The binder covers a patch made of the target's N-terminal strands and their connecting loop, one face of a charged helix, and a tryptophan near the C-terminus. The target is a Phage-Barnase-EndoU-ColicinE5/D-RelE like nuclease 2 domain-containing protein, and the binder is an antibody Fv, numbered sequentially along each chain. Every structure and binding effect here, however plausible, is a prediction and not a measurement.

Target: MLFVDYEGRNIRLSEERWKHIQERHPETVGKEKFIEETISMPDFIQEGNKGELIAIRKYKKTPITENKYFVVVYKLQKTDGFLITSYFTRRPSFRRKLIWKK

Starting binder: VH: QVQLVQSGAEVKKPGSSVKVSCKASGGNARTIVYYLSWVRQAPGQGLEWMGGILGKYSSTNYAQKFQGRVTITADESTSTAYMELSSLRSEDTAVYYCARVLANFRLDVWGQGTTVTVSS VL: DIQMTQSPSSVSTSVGDRVTITCRASQDIDTDLAWYQQKPGKAPKLLIYDASTLQSGVPSRFSGSGSGTDFTLTISTLQPEDFATYYCQQSEDKLLTFGGGTKVDIK

Predicted starting complex, target first:
């Protein structure tokens, strides 16, 4: 699968990686739309400890009643990048550096 | 670099339909077609947003003025998007643009435009 | 529907002048505003987004300001290539609306 991030960069998601994400985060099964919306039109982007980008979008309603945030963690390479993980959460970390905000 | 190349000029009669194509090229051409807006400009007039697509898994959005007359589609396999406007009138004479949409809904890359002339 | 009122509709000016164009939204749009330049026979070109962020490759004589309902595009020292029509655009609720345009002409 290919996604486009908030700056128009290509972000790859292999079938093997997607299977792994779904096994670790079963709530993401069939939720490609949340990945797409969050990575292209996030509410904000944080920086992870190893230079990852952490795209975060808040939703009024989600498949998991209390988990209102969707998170997409990805890493950039030269001209593109790859998705590391995604999940629903109740509260994202506020300790990370803010890179971008809508 | 991302480029958008549109189909050539068309002359149409009132009551007919027109289908304008927008072919993406560059690094993510297959995915760009899911992040396009269509904007038209009548002679001597301003820019008018018609509608657009904001993702492969998302519904197409249309301006209320064009709801029911416009259909916007994307073909990933050819890296081409289409805008079809039906029941044409003389006031639909305009230049029709496709443009890529990024975060903050900015239109950062534009096609060259397609002139559609509706005359009896 | 959010309406964008752009003023003036046209301005006659000279190279070297400071040009100010305003755009007013019918309701609060925070900073969800972009500015475009269009020359005759050409597609529009993005200048500024998020009210004040300069697009890559755009000269620093262009600047944007404002939030809420009132927004301004400023050209600090007009150059010959800046004679064009300028449009603002809002994007609240995934629906885009353009202002009516401001034509900047040679005096």
């Amino acid at each position: 699968m290919l996604f486009v991030d908030y700056e128009g960069r290509n972000i790859r998601l292999s079938e093997e990686r997607w299977k792994h994400i779904q096994e670790r985060h079963p709530e993401t099964v069939g939720k490609e739309k949340f990945i797409e919306e969050t990575i292209s039109m996030p509410d904000f982007i944080q920086e992870g400890n190893k230079g990852e980008l952490i795209a975060i979008r808040k939703y009024k309603k989600t498949p998991i009643t209390e988990n209102k945030y969707f998170v997409v963690v990805y890493k950039l390479q030269k001209t593109d990048g790859f998705l590391i993980t995604s999940y629903f959460t109740r509260r994202p970390s506020f300790r990370r550096k803010l890179i971008w905000k809508k | 670099q991302v480029q958008l190349v549109q189909s050539g000029a068309e002359v149409k009669k009132p009551g007919s339909s027109v289908k304008v194509s927008c072919k993406a090229s560059g690094g993510n051409a297959r995915t760009i077609v899911y992040y396009l807006s269509w904007v038209r400009q009548a002679p001597g007039q301003g820019l008018e947003w018609m509608g657009g697509i904001l993702g492969k898994y998302s519904s197409t959005n249309y301006a209320q003025k064009f709801q029911g007359r416009v259909t916007i589609t994307a073909d990933e396999s050819t890296s081409t998007a289409y805008m079809e406007l039906s029941s044409l009138r003389s006031e639909d004479t305009a230049v029709y643009y496709c443009a890529r949409v990024l975060a903050n809904f900015r239109l950062d890359v534009w096609g060259q435009g397609t002139t559609v002339t509706v005359s009896s | 529907d959010i309406q964008m009122t752009q003023s003036p509709s046209s301005v006659s000016t000279s190279v070297g002048d400071r040009v100010t164009i305003t755009c007013r939204a019918s309701q609060d749009i925070d900073t969800d505003l972009a500015w475009y330049q269009q020359k005759p026979g050409k597609a529009p070109k993005l200048l500024i987004y998020d009210a004040s962020t300069l697009q890559s490759g755009v000269p620093s004589r262009f600047s944007g300001s404002g939030s809420g309902t009132d927004f301004t595009l400023t050209i600090s020292t007009l150059q010959p290539e800046d004679f064009a029509t300028y449009y603002c655009q809002q994007s609240e609720d995934k629906l885009l609306t353009f202002g009516g345009g401001t034509k900047v002409d040679i005096k």

Each design is built on and compared with the baseline, the best design so far.

## Design 1

Would you expect heavy-chain N28T and R106H to loosen the binder's hold?

Result: Yes, the predicted hold loosens greatly. In CDR-H1, N28 hydrogen-bonds to target N10 and the G8 backbone, which the shorter threonine only grazes. In CDR-H3, histidine loses R106's salt bridge to target E7. Either loss could be responsible.

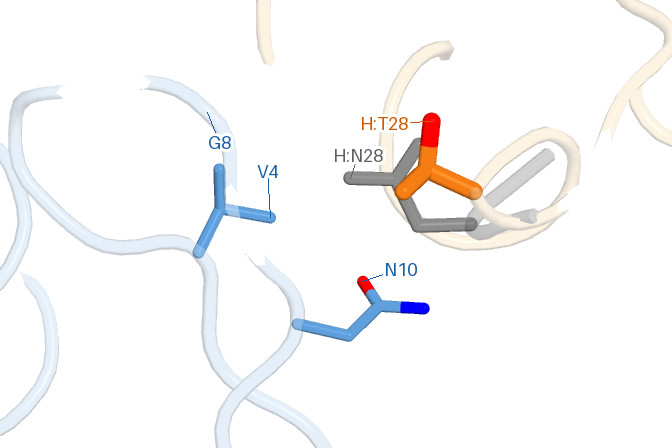
Heavy-chain N28T near target V4, G8 and N10, with the old side chain gray, the new one orange and target residues blue. Only one of the repeated predictions is pictured each time, with dashes for its possible hydrogen bonds; some don't hold up in repeat predictions, and the text doesn't count them.

## Design 2

How is binding affected by heavy-chain A103V and N104Y?

Result: Very negatively, in the prediction. Both CDR-H3 residues keep their packing on target W100. Valine adds target M41, while tyrosine reaches target K102 and hydrogen-bonds to the K101 backbone. These gains leave the decline unexplained.

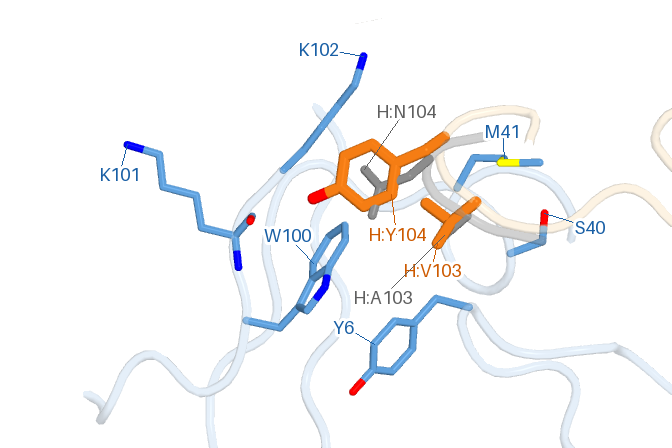
Heavy-chain A103V and N104Y with target Y6, M41, W100, K101 and K102.

## Design 3

Would heavy-chain G55A and A103V tighten or loosen the grip?

Result: Loosen it sharply, by prediction, with no reliable placement on the target. G55 in CDR-H2 skims target E36, and A103 nestles against target Y6 and W100. Either site may lack room for a larger residue.

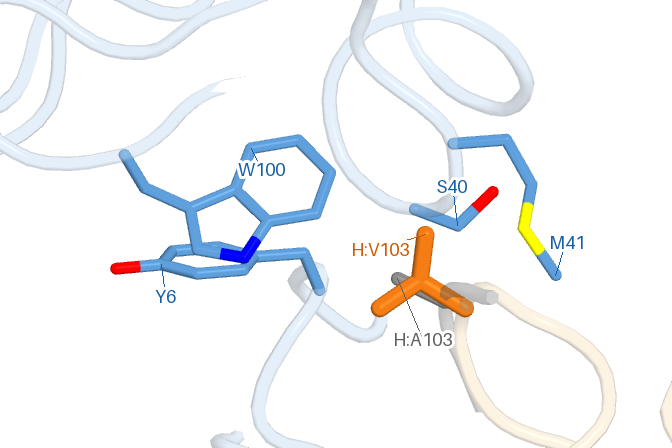
Heavy-chain A103V among target Y6, S40, M41 and W100.

## Design 4

True or false: the heavy-chain Y35Q and Y57G variant binds less tightly than the baseline.

Result: True; predicted binding is far weaker and the pose uncertain. Y35 in CDR-H1 rests on target V4 and S40, and Y57 in CDR-H2 lies along target E32, K33 and E36. Removing both rings probably sacrifices too much packing.

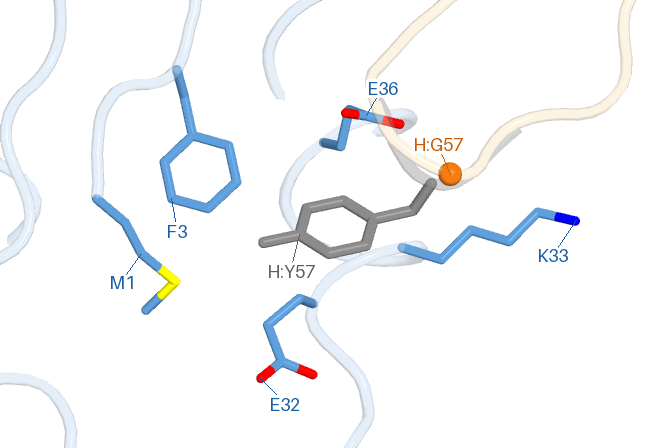
Heavy-chain Y57G near target E32, K33 and E36, with the variant laid onto the earlier design's pose.

## Design 5

Is binding preserved with heavy-chain L102T and A103Y?

Result: No, predicted binding is much reduced, and no dependable pose emerges. Threonine offers less nonpolar surface than L102, which leans on target E7 and G8. Tyrosine may also crowd the spot where A103 meets target Y6 and W100.

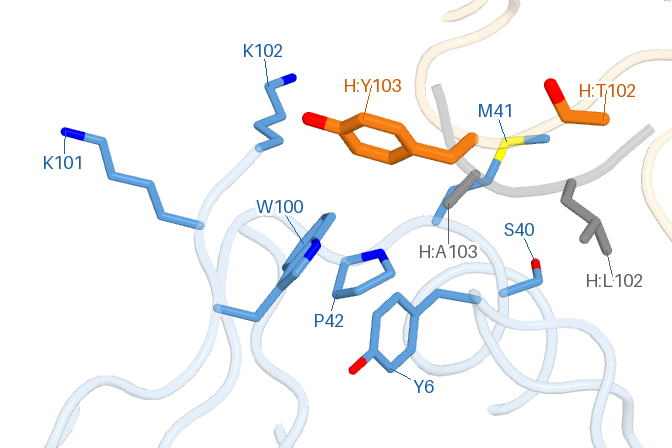
Heavy-chain L102T and A103Y near target Y6, M41 and W100.

## Design 6

Would you expect heavy-chain Y34F and Y35H to loosen the hold?

Result: No, they tighten the predicted hold, and both carry into the new baseline. Neither ring at 34 has a lasting target contact. H35 keeps target V4 but gives up S40, while heavy-chain T31 gains target F3 and heavy-chain F105 gains target M41. The smaller ring may let the loops settle closer, though neither swap is tested alone.

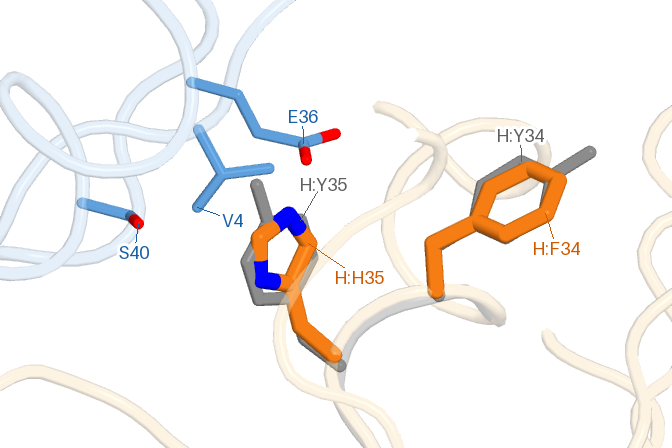
Heavy-chain Y34F and Y35H with target V4, E36 and S40.

## Design 7

How is binding affected by heavy-chain T31Q and Y57K?

Result: Negatively, and by a wide computed margin. Position 31 keeps target V4 but trades F3 for L2. K57 retains target K33 and E36 but loses E32 and forms no salt bridge. A flexible lysine may cover this helix less well than tyrosine, despite the nearby glutamates.

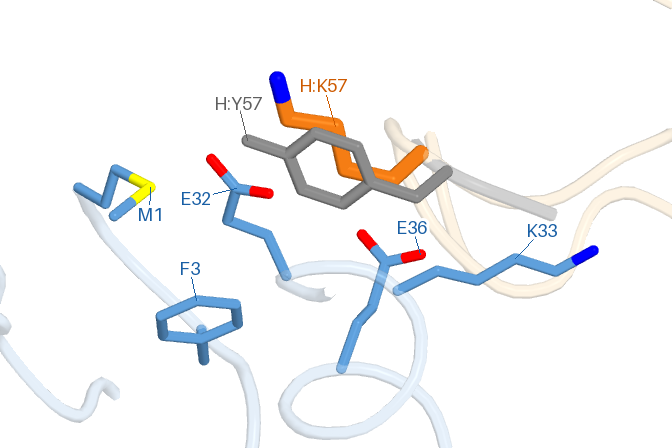
Heavy-chain Y57K beside target E32, K33 and E36.

## Design 8

Would heavy-chain T31Y and Y57N tighten or loosen the grip?

Result: Loosen it greatly, according to the prediction. Where T31 sits against target F3 and V4, tyrosine only brushes L2 and V4. N57 keeps just target K33, losing E32 and both the packing and backbone hydrogen bond with E36. Both sites appear to fit less closely.

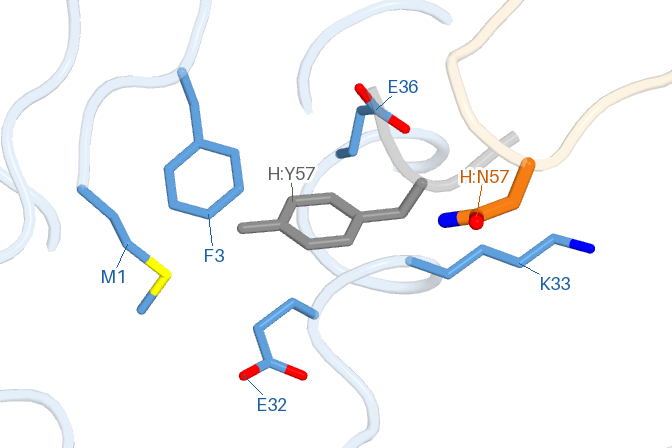
Heavy-chain Y57N beside target E32, K33 and E36.

## Design 9

True or false: the heavy-chain Y57Q and R100L variant binds less tightly than the baseline.

Result: True, it is predicted to bind less tightly. Q57 preserves the contacts with target K33 and E36 but misses E32. In CDR-H3, leucine gives up R100's glancing contact with target G8. Thinner coverage of the helix may contribute.

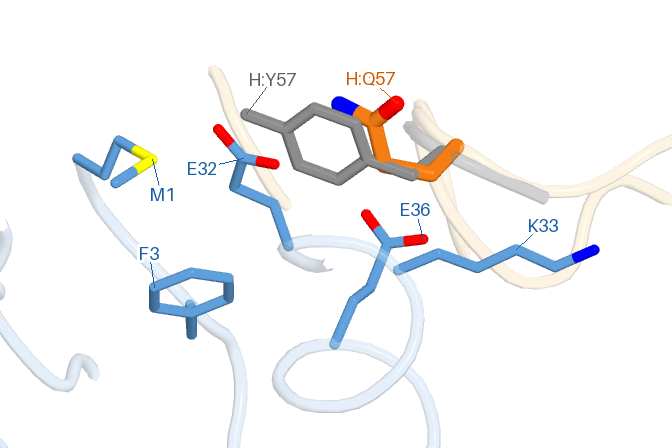
Heavy-chain Y57Q alongside target E32, K33 and E36.

## Design 10

Is binding preserved with heavy-chain G55L and S58D?

Result: No, it falls steeply in the prediction. L55 finds new packing on target E37 and M41, but D58 replaces serine's hydrogen bond to target E36 with a negative charge near E37. Repulsion is a plausible cause, and heavy-chain T31 also loses target F3.

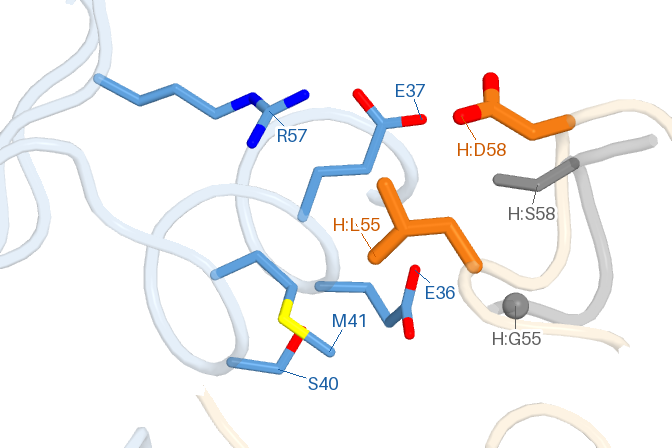
Heavy-chain G55L and S58D near target E36, E37 and M41, with the old binder laid onto the new pose.

## Design 11

Would you expect heavy-chain G55F and Y57L to loosen the hold?

Result: Yes, the modelled hold loosens. F55 reaches target E36, E37 and M41, but L57 keeps none of tyrosine's helix contacts, and heavy-chain T31 slips off target F3. The new packing apparently fails to repay these losses.

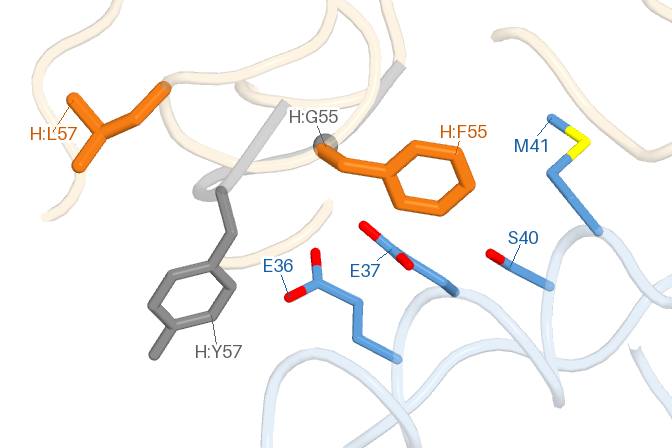
Heavy-chain G55F and Y57L near target E36, E37 and M41, with the old binder laid onto the new pose.

## Design 12

How is binding affected by heavy-chain N28Y and R106S?

Result: Predicted binding suffers badly, and the binder's position becomes uncertain. In the baseline, N28 touches target N10, while R106 pairs with target E7 and hydrogen-bonds to the Y6 backbone. Serine lacks the charge and reach for that role, although the bulky tyrosine could also interfere.

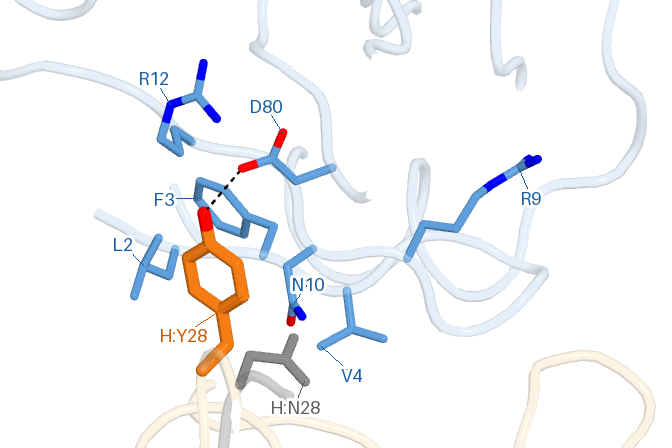
Heavy-chain N28Y near target V4, R9 and N10.

## Design 13

Would heavy-chain Y57F and R106T tighten or loosen the grip?

Result: Loosen it markedly, by prediction, leaving no trustworthy pose. Phenylalanine keeps the ring that lies along the target helix, dropping only a hydroxyl. Threonine cannot form arginine's salt bridge to target E7, which makes it the likelier cause.

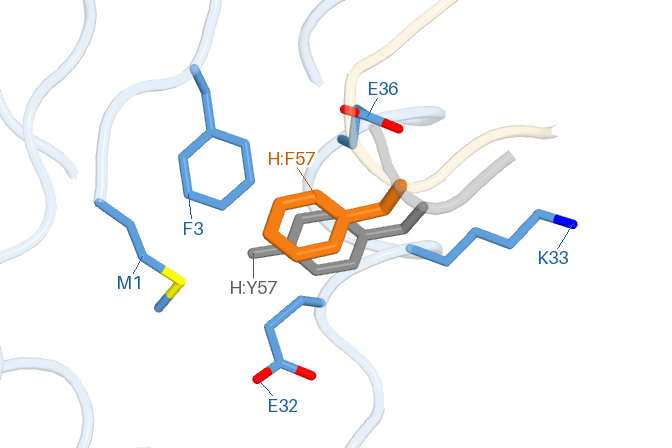
Heavy-chain Y57F next to target E32, K33 and E36.

## Design 14

True or false: the heavy-chain Y57W and F105Y variant binds less tightly than the baseline.

Result: False; it is predicted to bind more tightly, and both swaps join the baseline. W57 keeps tyrosine's helix contacts and extends to target M1 and F3, while position 105 stays on target M41. Light-chain K94 also no longer sits near the like-charged target R57. A broad indole spanning helix and strand is an appealing explanation, but Y105 may share the credit.

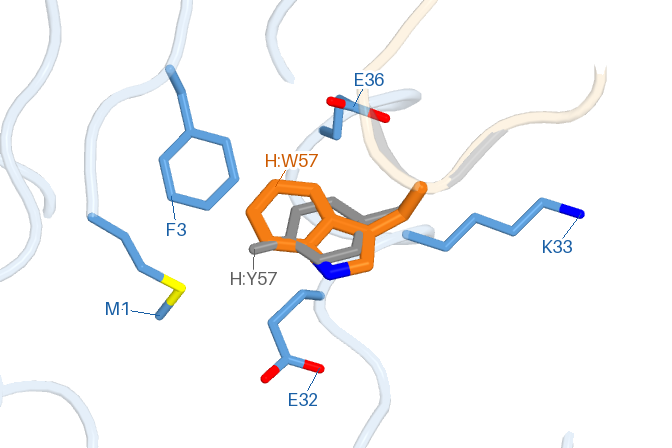
Heavy-chain Y57W with target M1, F3, E32, K33 and E36.

## Design 15

Is binding preserved with heavy-chain R30F and R100N?

Result: No, predicted binding is reduced. Position 30 has no persistent target contact before or after, and position 100 loses only a faint touch on target G8. The contacts explain little, though removing positive charges might weaken attraction to this acidic surface.

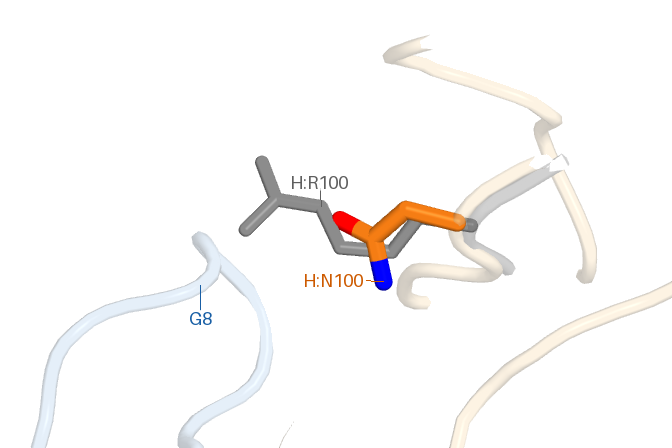
Heavy-chain R100N near target G8.

## Design 16

Would you expect heavy-chain L102F and R106K to loosen the hold?

Result: Yes, the computed hold is far looser. F102 widens leucine's contact with target G8 to include V4 and E7. K106, though still positive, loses both the salt bridge to target E7 and the bond to the Y6 backbone. This suggests that arginine's length and branched hydrogen-bonding tip matter alongside its charge.

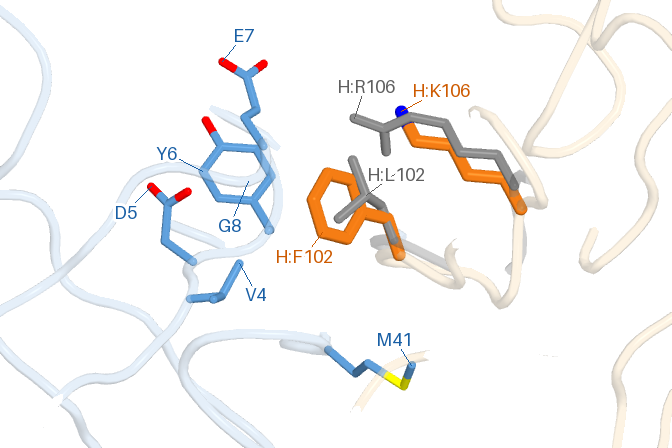
Heavy-chain L102F and R106K with target V4, Y6, E7 and G8.

## Design 17

How is binding affected by heavy-chain W57H and N104R?

Result: Very negatively, the prediction says. H57 holds the target helix but no longer reaches target M1 and F3. R104 turns a light touch on target W100 and K102 into packing and a hydrogen bond to the K102 backbone. Light-chain K94 again approaches target R57. The lost strand contacts may outweigh the gains.

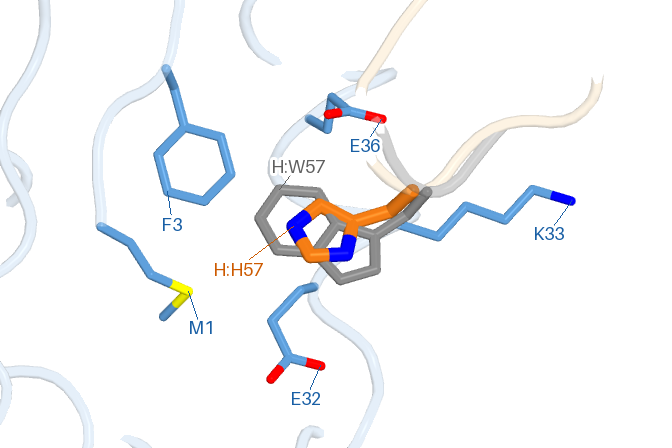
Heavy-chain W57H with target M1, F3, E32, K33 and E36.

## Design 18

Would heavy-chain L54V and light-chain D50N tighten or loosen the grip?

Result: Neither, likely; predicted binding is about equal, so the baseline stays. V54 rests on target M41, which leucine only skims, while heavy-chain S58 loses its hydrogen bond to target E36. Light-chain position 50 remains at the fringe near target K102. Small gains and losses may cancel.

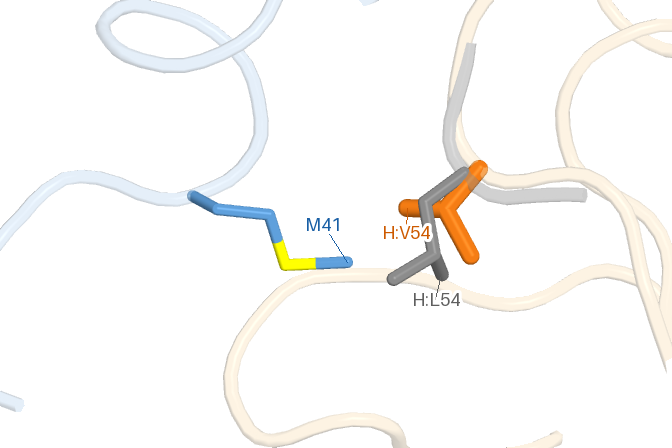
Heavy-chain L54V beside target M41.

## What the predictions favor

The best is design 14, carrying heavy-chain Y34F, Y35H, Y57W and F105Y. Its interface is confidently modelled, and its predicted binding is far better than that of the starting binder.

Final binder: VH: QVQLVQSGAEVKKPGSSVKVSCKASGGNARTIVFHLSWVRQAPGQGLEWMGGILGKWSSTNYAQKFQGRVTITADESTSTAYMELSSLRSEDTAVYYCARVLANYRLDVWGQGTTVTVSS VL: DIQMTQSPSSVSTSVGDRVTITCRASQDIDTDLAWYQQKPGKAPKLLIYDASTLQSGVPSRFSGSGSGTDFTLTISTLQPEDFATYYCQQSEDKLLTFGGGTKVDIK

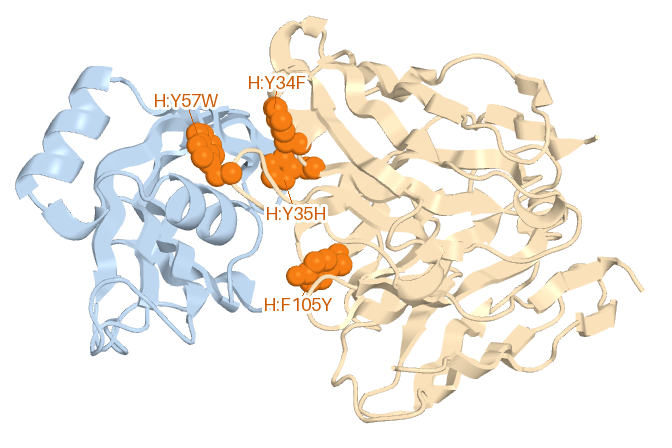
The final complex, with the target pale blue, the binder pale orange and side chains that differ from the start as orange spheres.

Because the swaps come in pairs, each preference is an inference. The predictions favor an interface carried by the heavy chain, with tryptophan at 57 spanning the target helix and target M1 and F3, and arginine at 106 engaging target E7 and the Y6 backbone. Every design that replaces this arginine fares far worse, even with lysine.

Around these anchors, they favor compact heavy-chain residues: asparagine at 28 against target N10, threonine at 31 on F3 and V4, histidine at 35 on V4, and alanine at 103 against Y6 and W100. Heavy-chain L102 covers target G8, and an aromatic ring at 105 covers target M41. Target E36 takes hydrogen bonds from heavy-chain S58 and the backbone at 56 and 57.

On the heavy chain, the predictions argue against an acid at 58, a smaller side chain at 57, added bulk at 31, 55, 103 or 104, and loss of the arginine at 100. Extra contacts seem to count for little when they come at the expense of the anchors.